# Nanobody swaps against an Id-2-related protein

A lone phenylalanine stands out among the charged, polar and aliphatic residues of a largely helical site on the target, the DNA-binding protein inhibitor Id-2-related protein from Gammaproteobacteria.

Target sequence: MKFNQEHIAELNLLLQFDLSSAATGIKVHNEAAEDVRNAVARLFAKGLCTKTDGGYLTDEGIEVAEHAEKVLRVLSA

The binder is a 119-residue nanobody (VHH), which starts as: QVQLQESGGGLVQAGGSLRLSCAASGIIISKKVVAWYRQTPGKQRERIAIISLLGRPDYVDSVKGRFTISRDDAKNTMYLQMNSLIPEDTAVYYCNLAIDVNGKAVEFWGRGTQVTVSS

This is the structural model for those sequences.
Amino acid sequence: MKFNQEHIAELNLLLQFDLSSAATGIKVHNEAAEDVRNAVARLFAKGLCTKTDGGYLTDEGIEVAEHAEKVLRVLSA
Amino acid sequence: QVQLQESGGGLVQAGGSLRLSCAASGIIISKKVVAWYRQTPGKQRERIAIISLLGRPDYVDSVKGRFTISRDDAKNTMYLQMNSLIPEDTAVYYCNLAIDVNGKAVEFWGRGTQVTVSS
């Protein structure tokens, strides 16, 4: 089992949320690339963010985003 | 054919409780994301409760502490326990199931059940 391109798009979106501030969210505009718009909709459908175009992370979304950040940090070292 | 059927709505006095049920057929809800939405006239449908893939419930602030989402995978049914109801909770309530089909989120909806909270 390995990461595919859809997983990578979702991971990169999770990393765009500012984990140091609960007041900061994201918005994926209707004019964004289709793969980005589909990825944020998948995050919403999985219960990781609060709106179909982003919003804020849910509690589980925060936990998953923290793991994604740790993975990226280690693999980038 | 996937079908979601809500039940348990109705008229209740403020401060009261209701339990909504949503029975699924044509799809197994186990290991899938399940949610409850509500809609008042003139407003967009709002997701108020969700169980994530890892089984963690999450709620919008307006219902935290009063509403509880749960599931019984053996009965292929999800629930919404609604306590301490207030008139602002009056809405049509929908159950929702979401899956990923070829990279797109695909949603299934129930027909909705009316909840009316009188003062």

Every structure and binding verdict here is a prediction, computed rather than measured. Numbering runs sequentially along each chain, not by an antibody scheme. Each step alters the current lead, the best binder so far.

## Step 1: G to W at position 103

G103 lies in CDR3 of the starting design, which has no reliable placement on the target. Which is predicted to bind more tightly, the variant or the current lead?

Result: The current lead. The variant cannot be placed reliably either, so contacts offer no explanation.

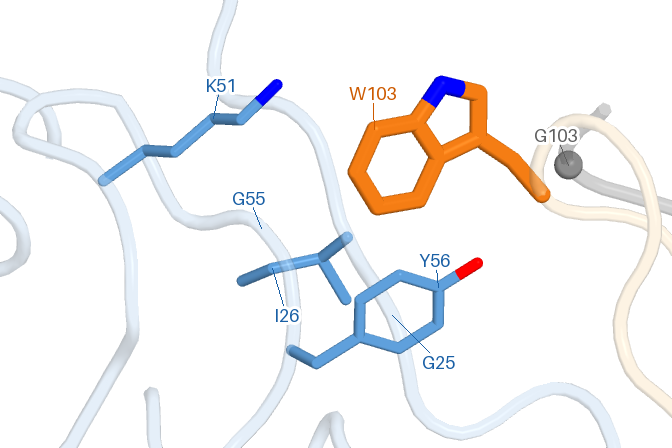
G to W at position 103, old binder overlaid on the new pose, with the old residue gray, the new orange, and target G25, I26, K51 and Y56 blue. Here and below, any dashes link polar atoms that lie close in one sampled model; a bond that most other predictions lack is treated as absent in the text.

## Step 2: S to N at position 52, L to I at 53, A to V at 105

S52 and L53 sit in CDR2 and A105 in CDR3, all without established contacts. A colleague expects poorer binding from these swaps. Does the prediction agree?

Result: Yes, predicted binding is weaker. The pose remains uncertain, and no single swap can be blamed.

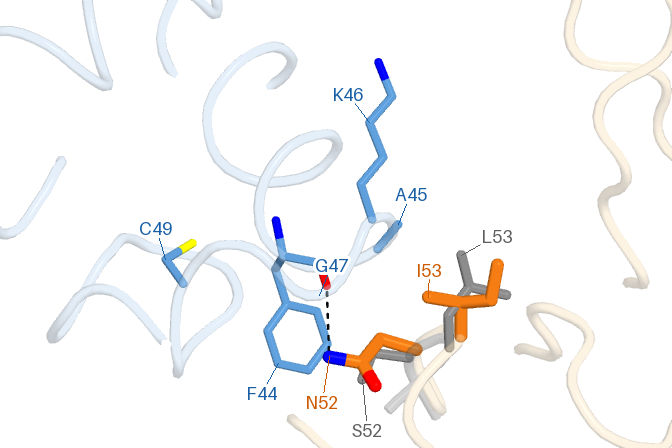
S to N at position 52 and L to I at 53, old binder overlaid on the new pose, with target F44, K46 and G47.

## Step 3: R to K at position 56

This CDR2 swap keeps the positive charge of a residue whose partners are undefined. Would it hurt the binder's grip?

Result: Yes, it is expected to weaken binding. With neither version docked convincingly, the cause is unclear.

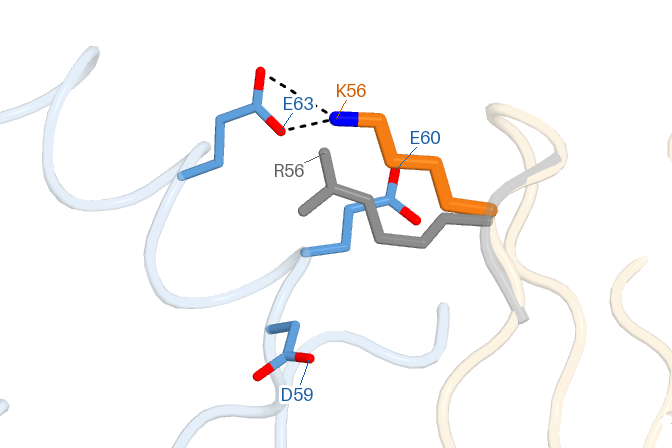
R to K at position 56, with target D59, E60 and E63.

## Step 4: S to G at position 52

S52, still without assignable contacts, loses its side chain. Good or bad for binding?

Result: Good, by prediction, and this becomes the current lead. A credible pose appears, with G52 grazing target K46 and E60. Glycine's small size or backbone freedom may let CDR2 settle against E60.

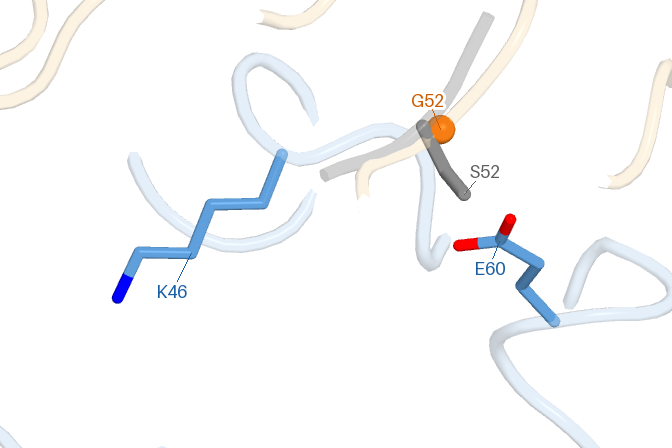
S to G at position 52, with target K46 and E60.

## Step 5: L to K at position 54

In CDR2, L54 rests against target E60 and hydrogen-bonds to it through its backbone. Which should bind more tightly, the lysine variant or the current lead?

Result: The current lead, by a wide predicted margin. The variant has no dependable pose. Lysine might seem suited to an acidic neighbor, but nonpolar packing probably matters more here.

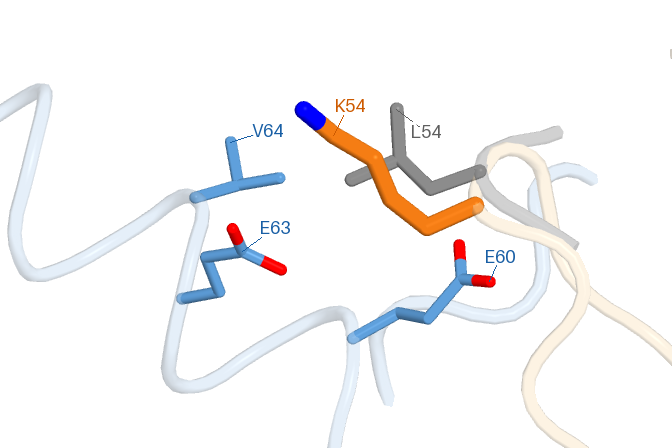
L to K at position 54, with target E60, E63 and V64.

## Step 6: L to A at position 54

The same leucine, lying against target E60, shrinks to alanine. Is a colleague right to expect poorer binding?

Result: Yes, computed binding falls, and the pose becomes uncertain. Alanine could form the same backbone bond, which suggests that the longer side chain contributes too.

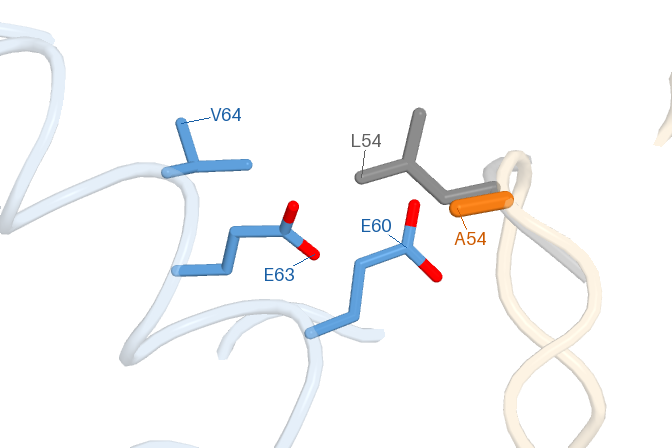
L to A at position 54, with target E60, E63 and V64.

## Step 7: G to P at position 52

G52 only brushes target K46 and E60. Would proline hurt the binder's grip?

Result: Yes, predicted binding drops sharply, and no clear pose survives. Proline adds bulk and restricts the backbone, either of which could distort CDR2.

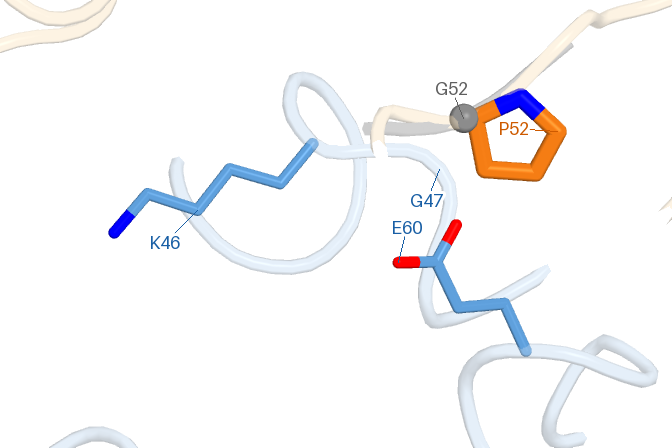
G to P at position 52, with target K46, G47 and E60.

## Step 8: I to F at position 50, L to H at 53, P to H at 57

Within CDR2, I50 leans on target G47, the L53 backbone hydrogen-bonds to target E60, and P57 has no lasting contact. Good or bad for binding?

Result: Bad, as modelled. The variant cannot be positioned with confidence, and the swaps' separate effects cannot be read from this step.

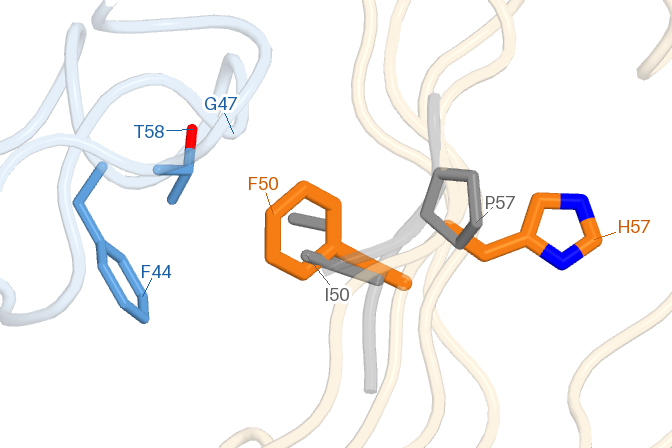
I to F at position 50 and P to H at 57, with target F44, G47 and T58.

## Step 9: A to V at position 98, I to F at 99, V to K at 101

In CDR3, A98 grazes target A45, while I99 and V101 make no consistent contact. Which should bind more tightly, the variant or the current lead?

Result: The variant is predicted to, and it becomes the current lead. V98 nestles against target F44 and A45, F99 brushes A45, and K101 finds no stable partner. Binder V33, L53 and R56 gain packing against target G47, K46 and D59, respectively. Binder R47 loses its hold on target F44, and binder I50 eases off G47. Better nonpolar coverage may explain the gain, though no swap is isolated.

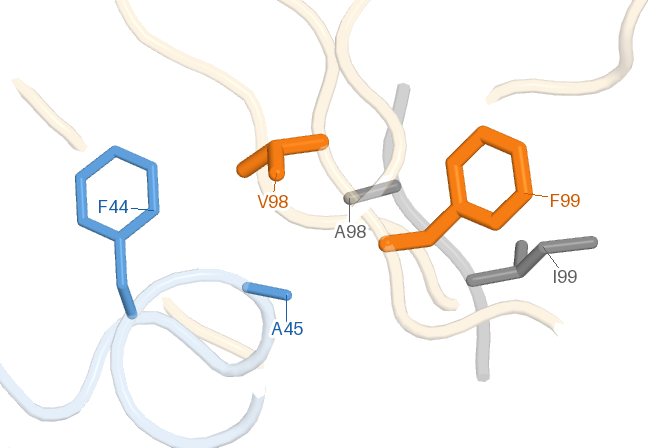
A to V at position 98 and I to F at 99, with target F44 and A45.

## Step 10: D to Y at position 100

D100 in CDR3 lies against target R42 and K46, near the like charge of target E6. A colleague thinks tyrosine will bind more poorly. Is that so?

Result: Yes, according to the prediction. Y100 only skims K46, and binder D58, G103 and A105 lose contacts with target D59, R42 and A41, respectively. The ring probably fits too poorly for the removal of charge repulsion to pay off.

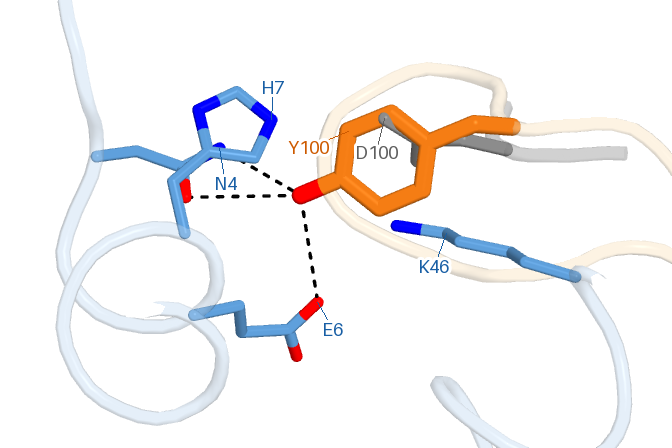
D to Y at position 100, old binder overlaid on the new pose, with target N4, E6, H7 and K46.

## Step 11: G to D at position 103

The backbone of G103 hydrogen-bonds to target R42. Would aspartate hurt the binder's grip?

Result: Yes, modelled binding weakens. The hydrogen bond disappears, D103 presses against target E6, and binder V98 loses its packing with target F44. Repulsion between the acids plausibly adds to the cost.

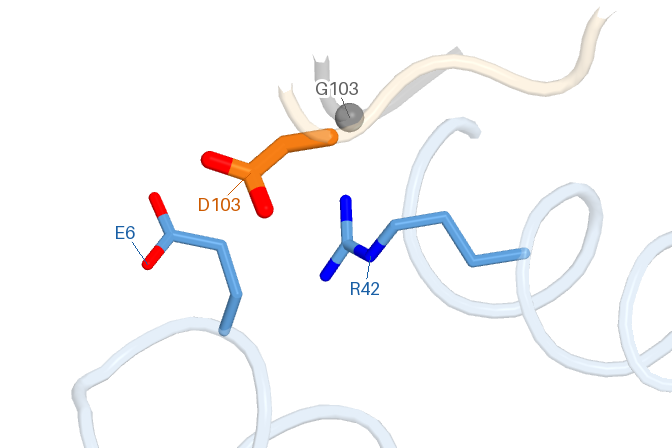
G to D at position 103, with target E6 and R42.

## Step 12: I to S at position 50, R to L at 56, V to P at 98

I50 grazes target G47, and V98 sits against target F44 and A45. R56 lies along target D59 and E60, bonds to E60 through its backbone, and forms a salt bridge with target E63. Good or bad for binding?

Result: Very bad, by prediction, with no trustworthy pose. Leucine cannot form the salt bridge and proline may bend CDR3, but each swap's share is unknown.

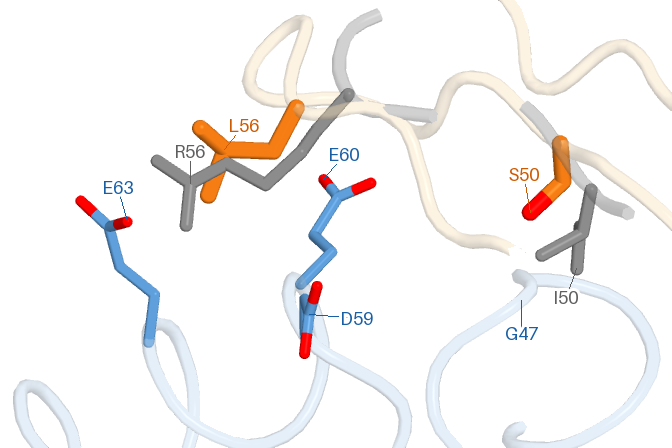
R to L at position 56 and I to S at 50, with target G47, D59, E60 and E63.

## Step 13: L to M at position 54, D to V at 100, E to F at 107

L54 engages target E60, and D100 meets target R42 and K46 near E6. E107, in CDR3, rests on target F44. Which should bind more tightly, the variant or the current lead?

Result: The variant has the stronger predicted binding and becomes the current lead. M54 keeps the E60 contacts and reaches target E63. V100 still packs against R42 and K46, without a negative charge near E6, and F107 covers target F44 and T52. Nearby, binder R47 and R56 gain contacts while D58 and V98 lose some. Broader packing and less repulsion probably help, but the credit belongs to the set.

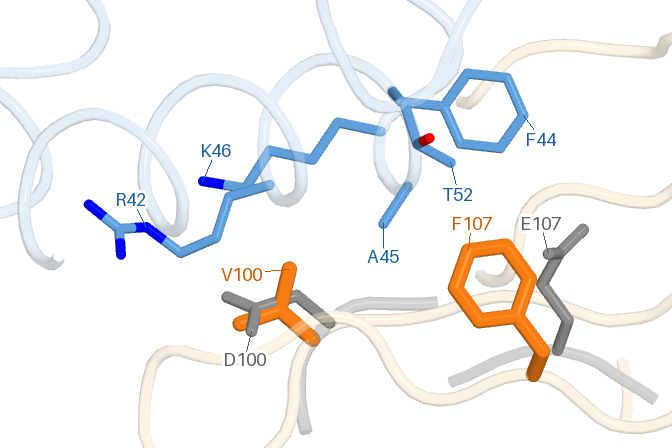
D to V at position 100 and E to F at 107, with target R42, F44, K46 and T52.

## Step 14: M to R at position 54, V to L at 98, V to D at 100

M54 touches target E60 and E63, V98 touches target A45, and V100 touches target R42 and K46. Is a colleague right to expect poorer binding?

Result: Yes, predicted binding is far weaker, and the pose is unresolved. An earlier lead docks with D100, so suspicion falls more on R54 or L98. Arginine would echo lysine's effect at 54, though it is not tested alone.

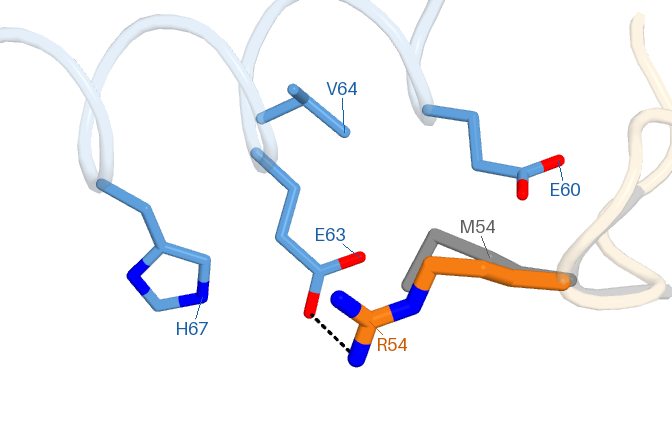
M to R at position 54, with target E60, E63, V64 and H67.

## Step 15: L to F at position 53

L53 leans on target K46 while its backbone bonds to target E60. Would phenylalanine hurt the binder's grip?

Result: Yes, the computed loss is large. F53 keeps the backbone bond but gives up K46, and binder R56 loses its hydrogen bond to the backbone of target D59. A rigid ring may fit along lysine's hydrocarbon stem less well than leucine does.

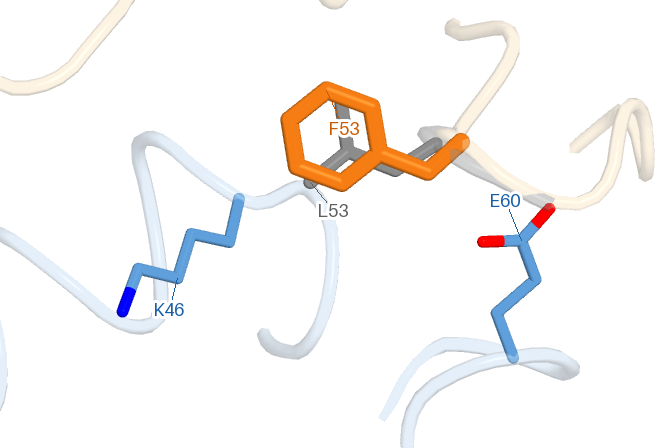
L to F at position 53, with target K46 and E60.

## Step 16: G to R at position 52

G52 now makes only glancing contact with target E60. Is arginine good or bad for binding?

Result: Very bad, as predicted binding plunges and the pose is lost. Despite the opposite charge nearby, there is probably no room for a long side chain.

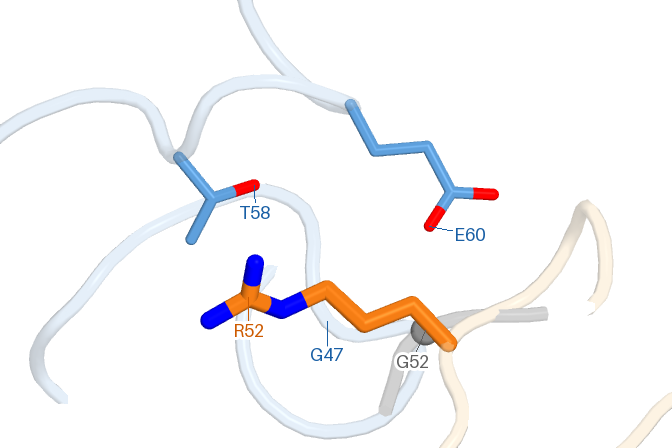
G to R at position 52, with target G47, T58 and E60.

## Step 17: I to F at position 50

I50 just reaches target G47. Which should bind more tightly, the phenylalanine variant or the current lead?

Result: The variant, by prediction, so it becomes the current lead. F50 lies against target G47 and T58, although binder R47, R56 and D58 shed contacts with target C49, D59 and T58, respectively. The flat ring likely suits the surface that glycine leaves open. In hindsight, the loss in step 8 may stem from the histidines or the different surrounding sequence.

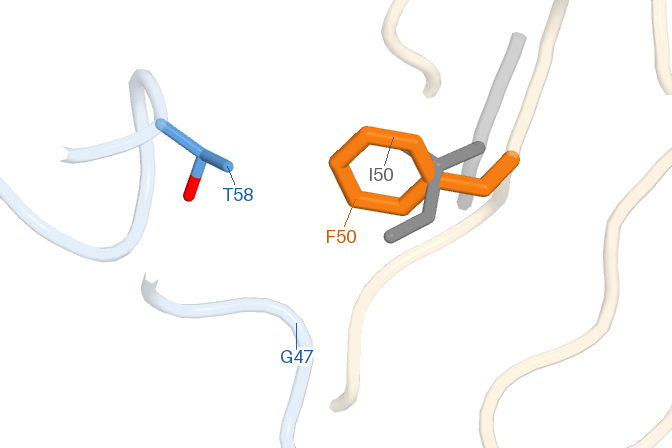
I to F at position 50, with target G47 and T58.

## The final design

The lead from step 17 is the best overall, with a confident modelled interface and far better predicted binding than the start. It carries F50, G52, M54, V98, F99, V100, K101 and F107.

Final sequence: QVQLQESGGGLVQAGGSLRLSCAASGIIISKKVVAWYRQTPGKQRERIAFIGLMGRPDYVDSVKGRFTISRDDAKNTMYLQMNSLIPEDTAVYYCNLVFVKNGKAVFFWGRGTQVTVSS

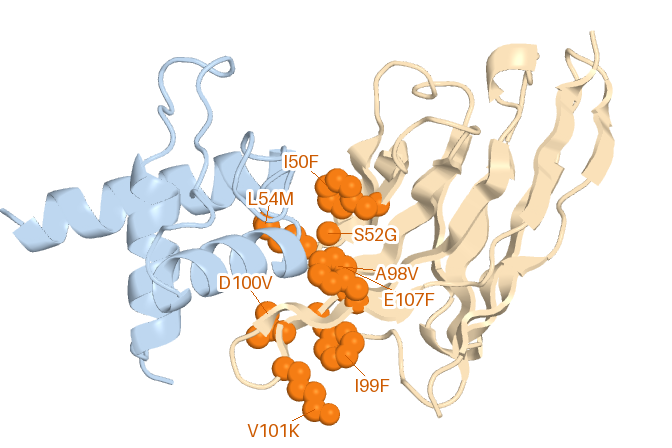
The final complex, with the target pale blue, the binder pale orange, and side chains that differ from the start as orange spheres.

## What this target wants

The predictions favor a CDR2 that wraps target E60 in backbone hydrogen bonds from binder positions 53 to 56. They prefer glycine at 52, leucine at 53 against target K46, a long nonpolar side chain at 54, and arginine at 56 to pair with target E63. Phenylalanine at 50 covers target G47 and T58.

In CDR3, the favored contacts are mostly nonpolar, though the swaps behind them come in groups: valine at 98 on target A45, valine at 100 along target R42 and K46, and phenylalanine at 107 on target F44 and T52. Glycine at 103 offers its backbone to R42.

The predictions argue against replacing binder G52, putting a positive or very short side chain at 54, placing aromatic rings at 53 or 100, or adding an acid at 103 near target E6. Charged as this site is, packing and backbone fit appear to be better guides than adding opposite charges.